Q: The target is a MarR family DNA-binding transcriptional regulator from Actinomycetes, with this sequence: MGTDDHARLAADTWRVMFDLLIRSRPERDAVLAHLGLTANEYKALHSLNAEDGRTMKELAAEWQCDASTATWTVDRLQRLDLAERRVHPTDRRARLVVLTPQGARMRAELIRAMYAPPAEVLALDDAQLRALSAAVSPLRHDRHMDSGTVTA

The starting design is an 88-residue minibinder: MEPVDELLEFYRALTPEQRERFFAELKAELGDAGEHLKNRLRAVAEKGEREGLSEEEVREEARKVLRSFYNMGMGPVVEDFKYELLRE

The two are predicted to dock like this:
Amino acid sequence: MGTDDHARLAADTWRVMFDLLIRSRPERDAVLAHLGLTANEYKALHSLNAEDGRTMKELAAEWQCDASTATWTVDRLQRLDLAERRVHPTDRRARLVVLTPQGARMRAELIRAMYAPPAEVLALDDAQLRALSAAVSPLRHDRHMDSGTVTA
Amino acid sequence: MEPVDELLEFYRALTPEQRERFFAELKAELGDAGEHLKNRLRAVAEKGEREGLSEEEVREEARKVLRSFYNMGMGPVVEDFKYELLRE
Repeated sequence: MGTDDHARLAADTWRVMFDLLIRSRPERDAVLAHLGLTANEYKALHSLNAEDGRTMKELAAEWQCDASTATWTVDRLQRLDLAERRVHPTDRRARLVVLTPQGARMRAELIRAMYAPPAEVLALDDAQLRALSAAVSPLRHDRHMDSGTVTA
Repeated sequence: MEPVDELLEFYRALTPEQRERFFAELKAELGDAGEHLKNRLRAVAEKGEREGLSEEEVREEARKVLRSFYNMGMGPVVEDFKYELLRE
């Protein structure tokens, strides 16, 4: 396949995926509304887990926001009983933000609902899904903060 | 020329009525985050008076606040509001 044909096929393929993502946006917006979450609460909840805590400094850096905004956001999750601060196990001066049991359940529901496949993807047959999965696997980048260090 | 620099100038140019509309849209889309932003900007001004900060020092603190909120989900709301005002 020539270089021009390769680039055209890549662009066409990307356009299909991008258009599908755009068409499914209202369903994702409905998930947040159903869960009673705002975009900043979603971003924060997605960044946390129940096992490993995060420091406020780490969260502010990941969120590209100042310390006050990060603190306010975590305080909101605490008021909703979705997150709490615990003393760092090896540095008593440090605090770690962790999910509560309710926060972990909410995050799991959020991940499940936000990543639910659109009907068009579910309609593909098994052979098509296997081919698509194999084709896109090399595109996976660094794992996100959800449970993801061991997913095999 | 960063979007947050344009946002500060945009915010400062709003009339009191437009500013009230802006925070109402933030409340509708982001809940209490809009009220939190308002409180943070007020605190910047109060700090400037209390500590004798220059006008540019106060503006730089305000830019930091706006950048943080922009990055935490305010961005799309701001861009929609800017487009609405341009169409008026």

Where do they meet?

A: On a mostly helical patch of the target. From binder helix 3, Asp32, Ala33 and His36 gather around target Trp72, Asp32 forms a salt bridge with target Arg76, and Arg40 reaches target Asp66 and Thr69. From helix 4, Ser68, Asn71 and Met72 cover the target loop from Gln64 to Asp66 and its surroundings. All structures and binding effects here are a prediction model's presumably reasonable guesses, not measurements.

Q: What happens on changing binder asparagine 71 to arginine?

A: This mutant is a far poorer predicted binder than the parent, meaning the best design so far. Asn71 lies against target Gln64 and hydrogen bonds to its backbone, while its own backbone bonds to target Lys43. With arginine, no reliable complex emerges; the long, charged side chain may suit this spot less than a short amide.

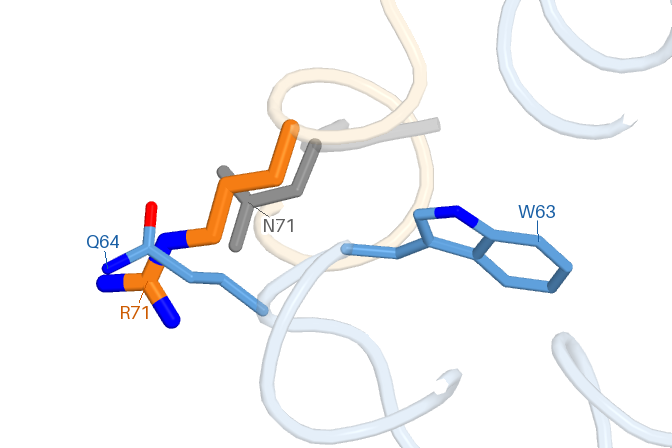
Asparagine 71 (gray, old) to arginine (orange, new), with target Trp63 and Gln64 in blue. These views use one predicted model apiece and draw its polar contacts as dashes; a bond that most other predictions lack is treated as absent in the text.

Q: What about glycine 31 to histidine together with alanine 33 to methionine?

A: The pair underperforms in silico. In the parent, loop residue Gly31 grazes target Thr38, and Ala33 rests on target Trp72. The mutant's placement is uncertain. Both mutations add bulk, so crowding is plausible, but neither can be singled out.

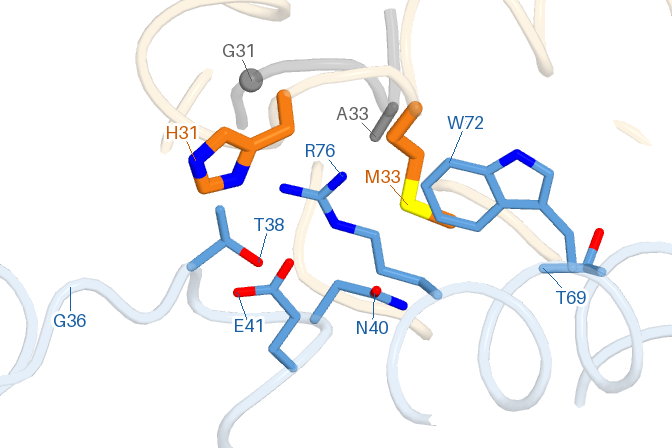
Glycine 31 to histidine and alanine 33 to methionine, with target residues including Thr38, Trp72 and Arg76.

Q: And glycine 31 to alanine, alone?

A: That is computed to be unfavorable, with no dependable docking. Even a methyl group may be too much beside target Thr38, or the loop may need a backbone shape that glycine adopts more easily.

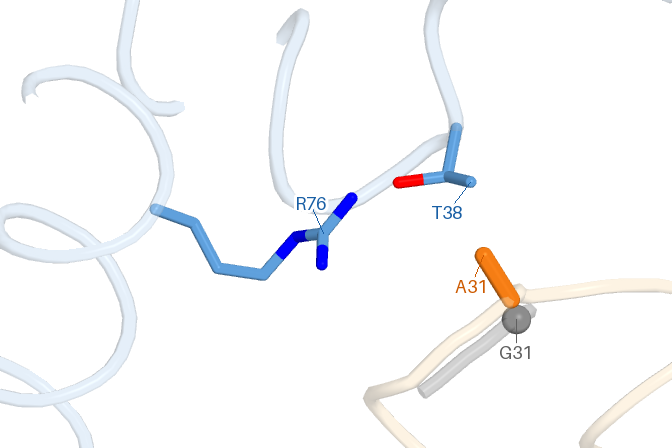
Glycine 31 to alanine, with target Thr38 and Arg76.

Q: How does histidine 36 to phenylalanine fare, in helix 3?

A: It outperforms the parent in silico and is carried forward. Histidine touches target Trp72; phenylalanine keeps that contact and also meets target Thr69. A larger, nonpolar ring probably covers the indole and the threonine's methyl group more fully.

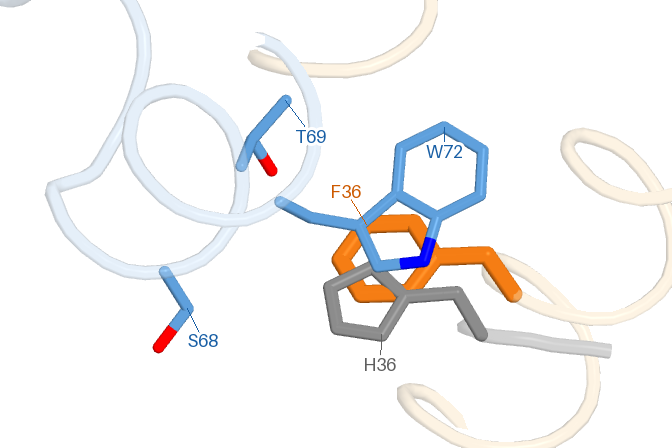
Histidine 36 to phenylalanine, with target Ser68, Thr69 and Trp72.

Q: What about leucine 8 to isoleucine, in helix 1?

A: The mutant is a better predicted binder, so Ile8 joins Phe36 in the parent. Neither leucine nor isoleucine makes lasting contact with the target, so the contacts don't explain the gain.

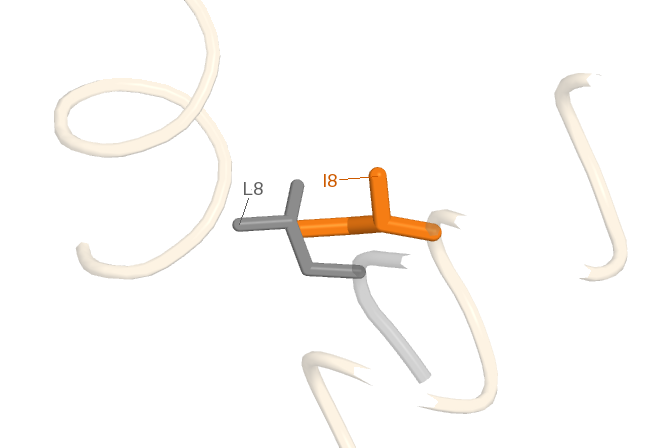
Leucine 8 to isoleucine, with no target residue near enough to draw.

Q: Suppose we change phenylalanine 36 to glutamine?

A: The result is expected to be a weaker binder, and Phe36 stays. Glutamine still lies against target Trp72 and even hydrogen bonds to it, but loses target Thr69. Like histidine, it is polar and reaches only the tryptophan, suggesting that broader nonpolar coverage is worth more here than a hydrogen bond.

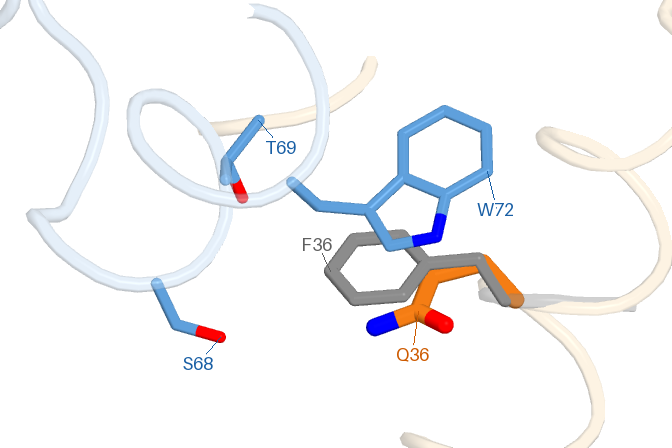
Phenylalanine 36 to glutamine, with target Ser68, Thr69 and Trp72.

Q: How about alanine 33 to leucine with methionine 72 to threonine?

A: This mutant underperforms badly in silico and has no trustworthy placement. In the current parent, Met72 nestles among target Asn40, Lys43, Trp63, Cys65 and Thr73, and shares a backbone hydrogen bond with Asn40. Short, branched threonine probably cannot fill that space, while leucine may crowd target Trp72, where Ala33 sits. Either mutation could be responsible.

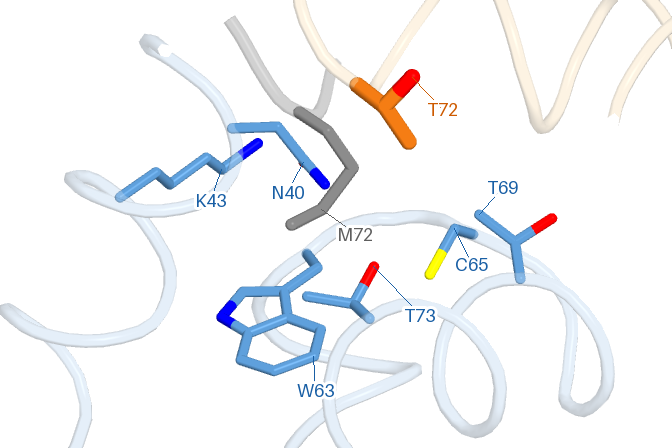
Methionine 72 to threonine, with target Asn40, Lys43, Trp63, Cys65, Thr69 and Thr73.

Q: And asparagine 71 to leucine with proline 76 to leucine?

A: Together they are computed to be highly unfavorable, leaving the binding geometry unresolved. Leucine cannot reproduce the side-chain hydrogen bond from Asn71 to the backbone of target Gln64. Pro76 only brushes target Arg25, but its rigid ring may shape the beginning of helix 5. The two effects cannot be separated.

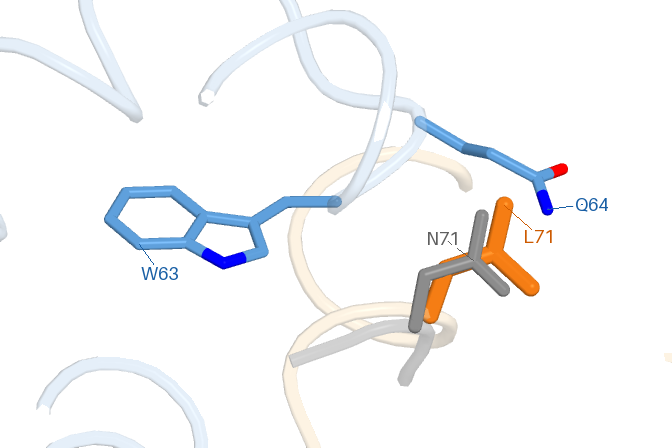
Asparagine 71 to leucine, with target Trp63 and Gln64.

Q: What comes of methionine 74 to valine plus proline 76 to asparagine, both in helix 5?

A: A much poorer predicted binder. The parent's Met74 leans on target Asn40, with Pro76 near target Arg25, whereas the mutant finds no convincing position. Valine may lack methionine's reach, or losing proline may alter the backbone.

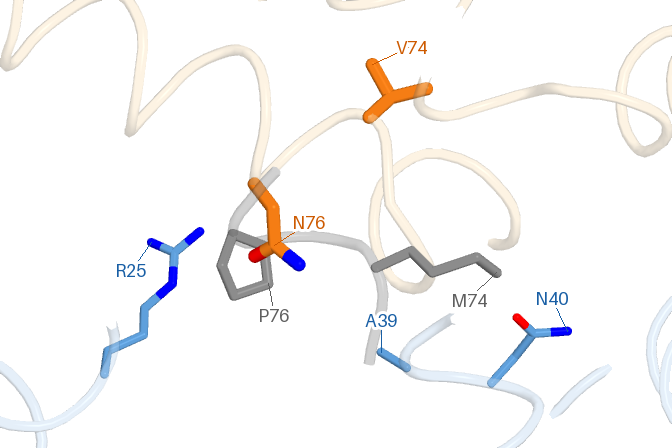
Methionine 74 to valine and proline 76 to asparagine, overlaid on the parent's pose, with target Arg25, Ala39 and Asn40.

Q: What about glycine 73 to leucine with aspartate 80 to tryptophan?

A: That mutant is expected to be a far weaker binder. Loop residue Gly73 skims target Ala39, while leucine holds no contact. In helix 5, Trp80 lies against target Arg25 but gives up aspartate's salt bridge to it. Elsewhere, binder Met72 gains target Thr69 but loses its backbone bond to Asn40, and binder Asp32 and Ser68 slip off target Trp72 and Thr69, respectively. This suggests a shift across the interface, which either mutation might cause.

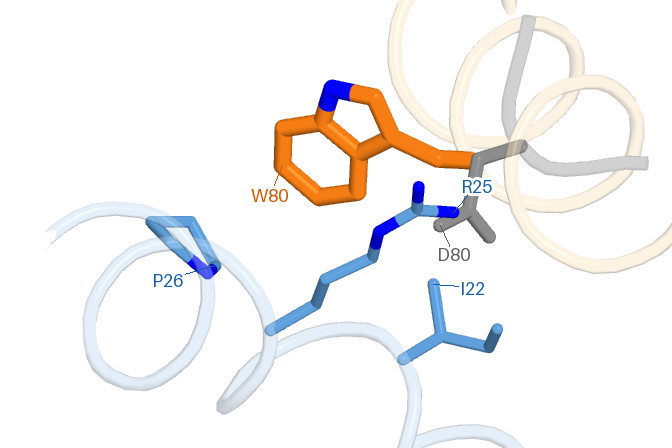
Aspartate 80 to tryptophan, with the parent overlaid on the mutant's pose beside target Ile22, Arg25 and Pro26.

Q: How does asparagine 71 to arginine behave now that the parent carries Ile8 and Phe36?

A: It again underperforms by a wide margin in silico. This time the complex can be placed, and Arg71 makes the same kinds of contact with target Lys43 and Gln64 as asparagine. Those contacts don't explain the loss, though a positive charge near Lys43 might contribute.

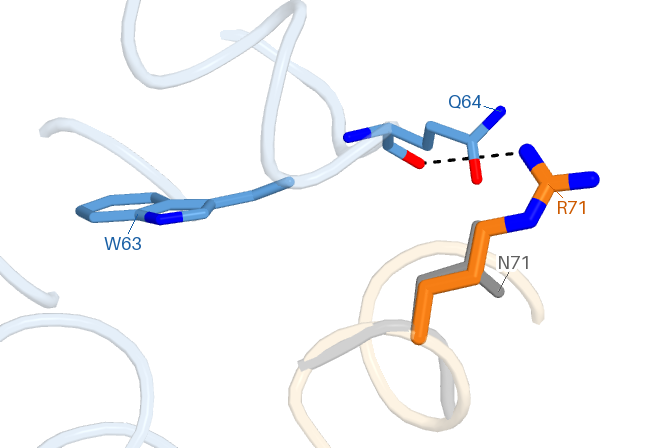
Asparagine 71 to arginine, with target Trp63 and Gln64.

Q: And asparagine 71 to arginine combined with methionine 74 to leucine?

A: This is computed to be strongly unfavorable. With no reliable arrangement, the fate of the contacts with target Gln64, Lys43 and Asn40 is unknown. Arginine alone already brings a large predicted loss, so little can be learned about leucine.

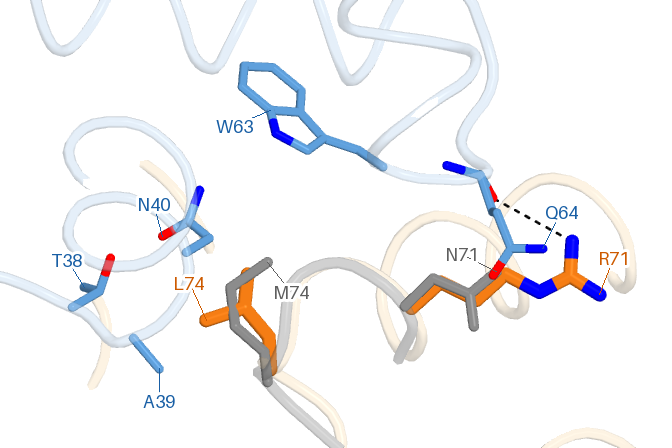
Asparagine 71 to arginine and methionine 74 to leucine, with target residues including Asn40, Trp63 and Gln64.

Q: What does methionine 74 to arginine do by itself?

A: It gives a far poorer predicted binder, whose docking is uncertain. Methionine offers target Asn40 a flexible, uncharged surface. Arginine is also long, but its charged tip is presumably costly to tuck against the target.

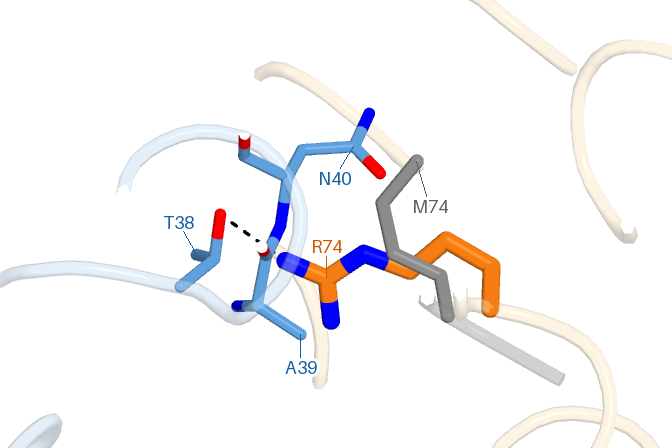
Methionine 74 to arginine, with target Thr38, Ala39 and Asn40.

Q: How about valine 78 to isoleucine, further along helix 5?

A: It performs about the same in silico, so the parent keeps valine. Neither side chain consistently touches the target, and the extra carbon seems to be tolerated.

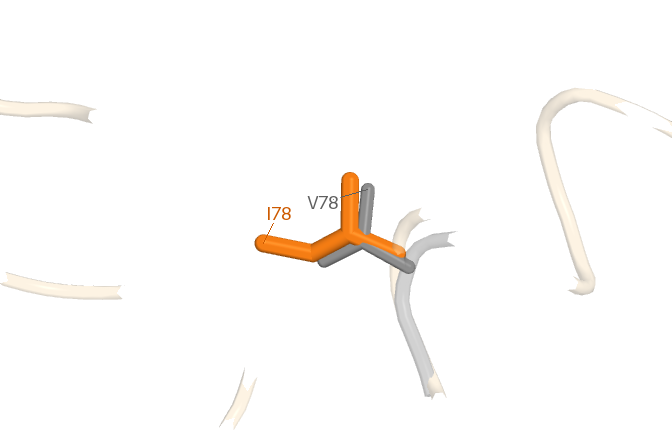
Valine 78 to isoleucine, with no target residue near enough to draw.

Q: And arginine 59 to lysine in helix 4, with phenylalanine 81 to valine in helix 5?

A: The pair is computed to be favorable, and both enter the parent. Neither position engages the target before or after, leaving the gain unexplained by contacts. One mutation keeps a positive charge and the other shrinks a nonpolar side chain. An effect on the binder's own fold is possible, but neither can take the credit alone.

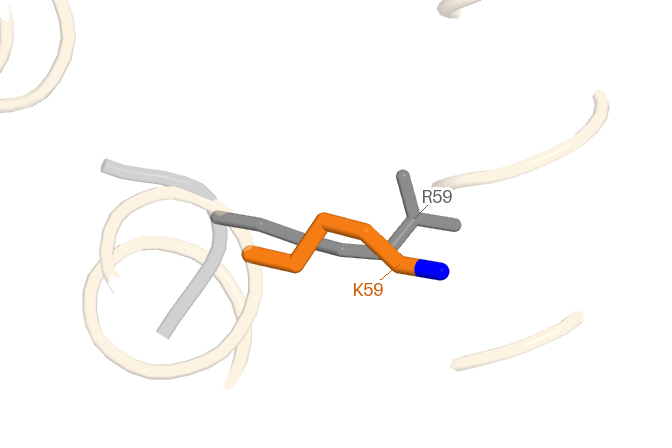
Arginine 59 to lysine, with no target residue near enough to draw.

Q: What about glutamate 84 to lysine, in helix 5?

A: Predicted binding is essentially unchanged, and glutamate stays. Neither residue holds a contact with the target, which is probably why reversing the charge matters so little.

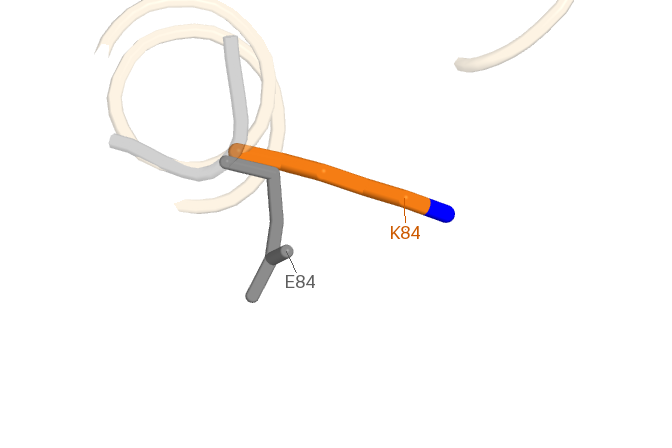
Glutamate 84 to lysine, with no target residue near enough to draw.

Q: Which design comes out best overall?

A: The one combining leucine 8 to isoleucine, histidine 36 to phenylalanine, arginine 59 to lysine and phenylalanine 81 to valine. It is expected to be a far stronger binder than the start, with a confidently predicted interface. Its sequence is: MEPVDELIEFYRALTPEQRERFFAELKAELGDAGEFLKNRLRAVAEKGEREGLSEEEVKEEARKVLRSFYNMGMGPVVEDVKYELLRE

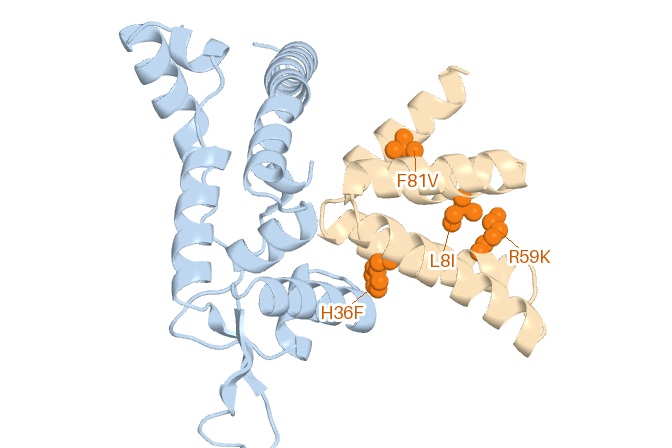
The whole final complex, with the target pale blue, the binder pale orange and the side chains that differ from the start as orange spheres.

Q: So what does this target want from a binder?

A: The predictions favor a nonpolar aromatic ring at binder position 36, spanning target Thr69 and Trp72, over histidine or glutamine. They favor asparagine over arginine at 71 beside target Gln64, methionine over arginine at 74 against target Asn40, and glycine over alanine at 31.

The best design also keeps small Ala33 on target Trp72, long, flexible Met72 against target Trp63 and its neighbors, and rigid Pro76 and acidic Asp80 at target Arg25, though these are changed only in pairs. Binder Asp32, Arg40 and Ser68, never varied, supply salt bridges and hydrogen bonds to target Arg76, Asp66 and Thr69.

The predictions argue against arginine at 71 or 74 and, more tentatively, against bulk at 33 or 73, shortening Met72, replacing Pro76 or removing the charge of Asp80. Away from the interface, they favor Ile8 and the pairing of Lys59 with Val81, so positions without target contacts also deserve attention.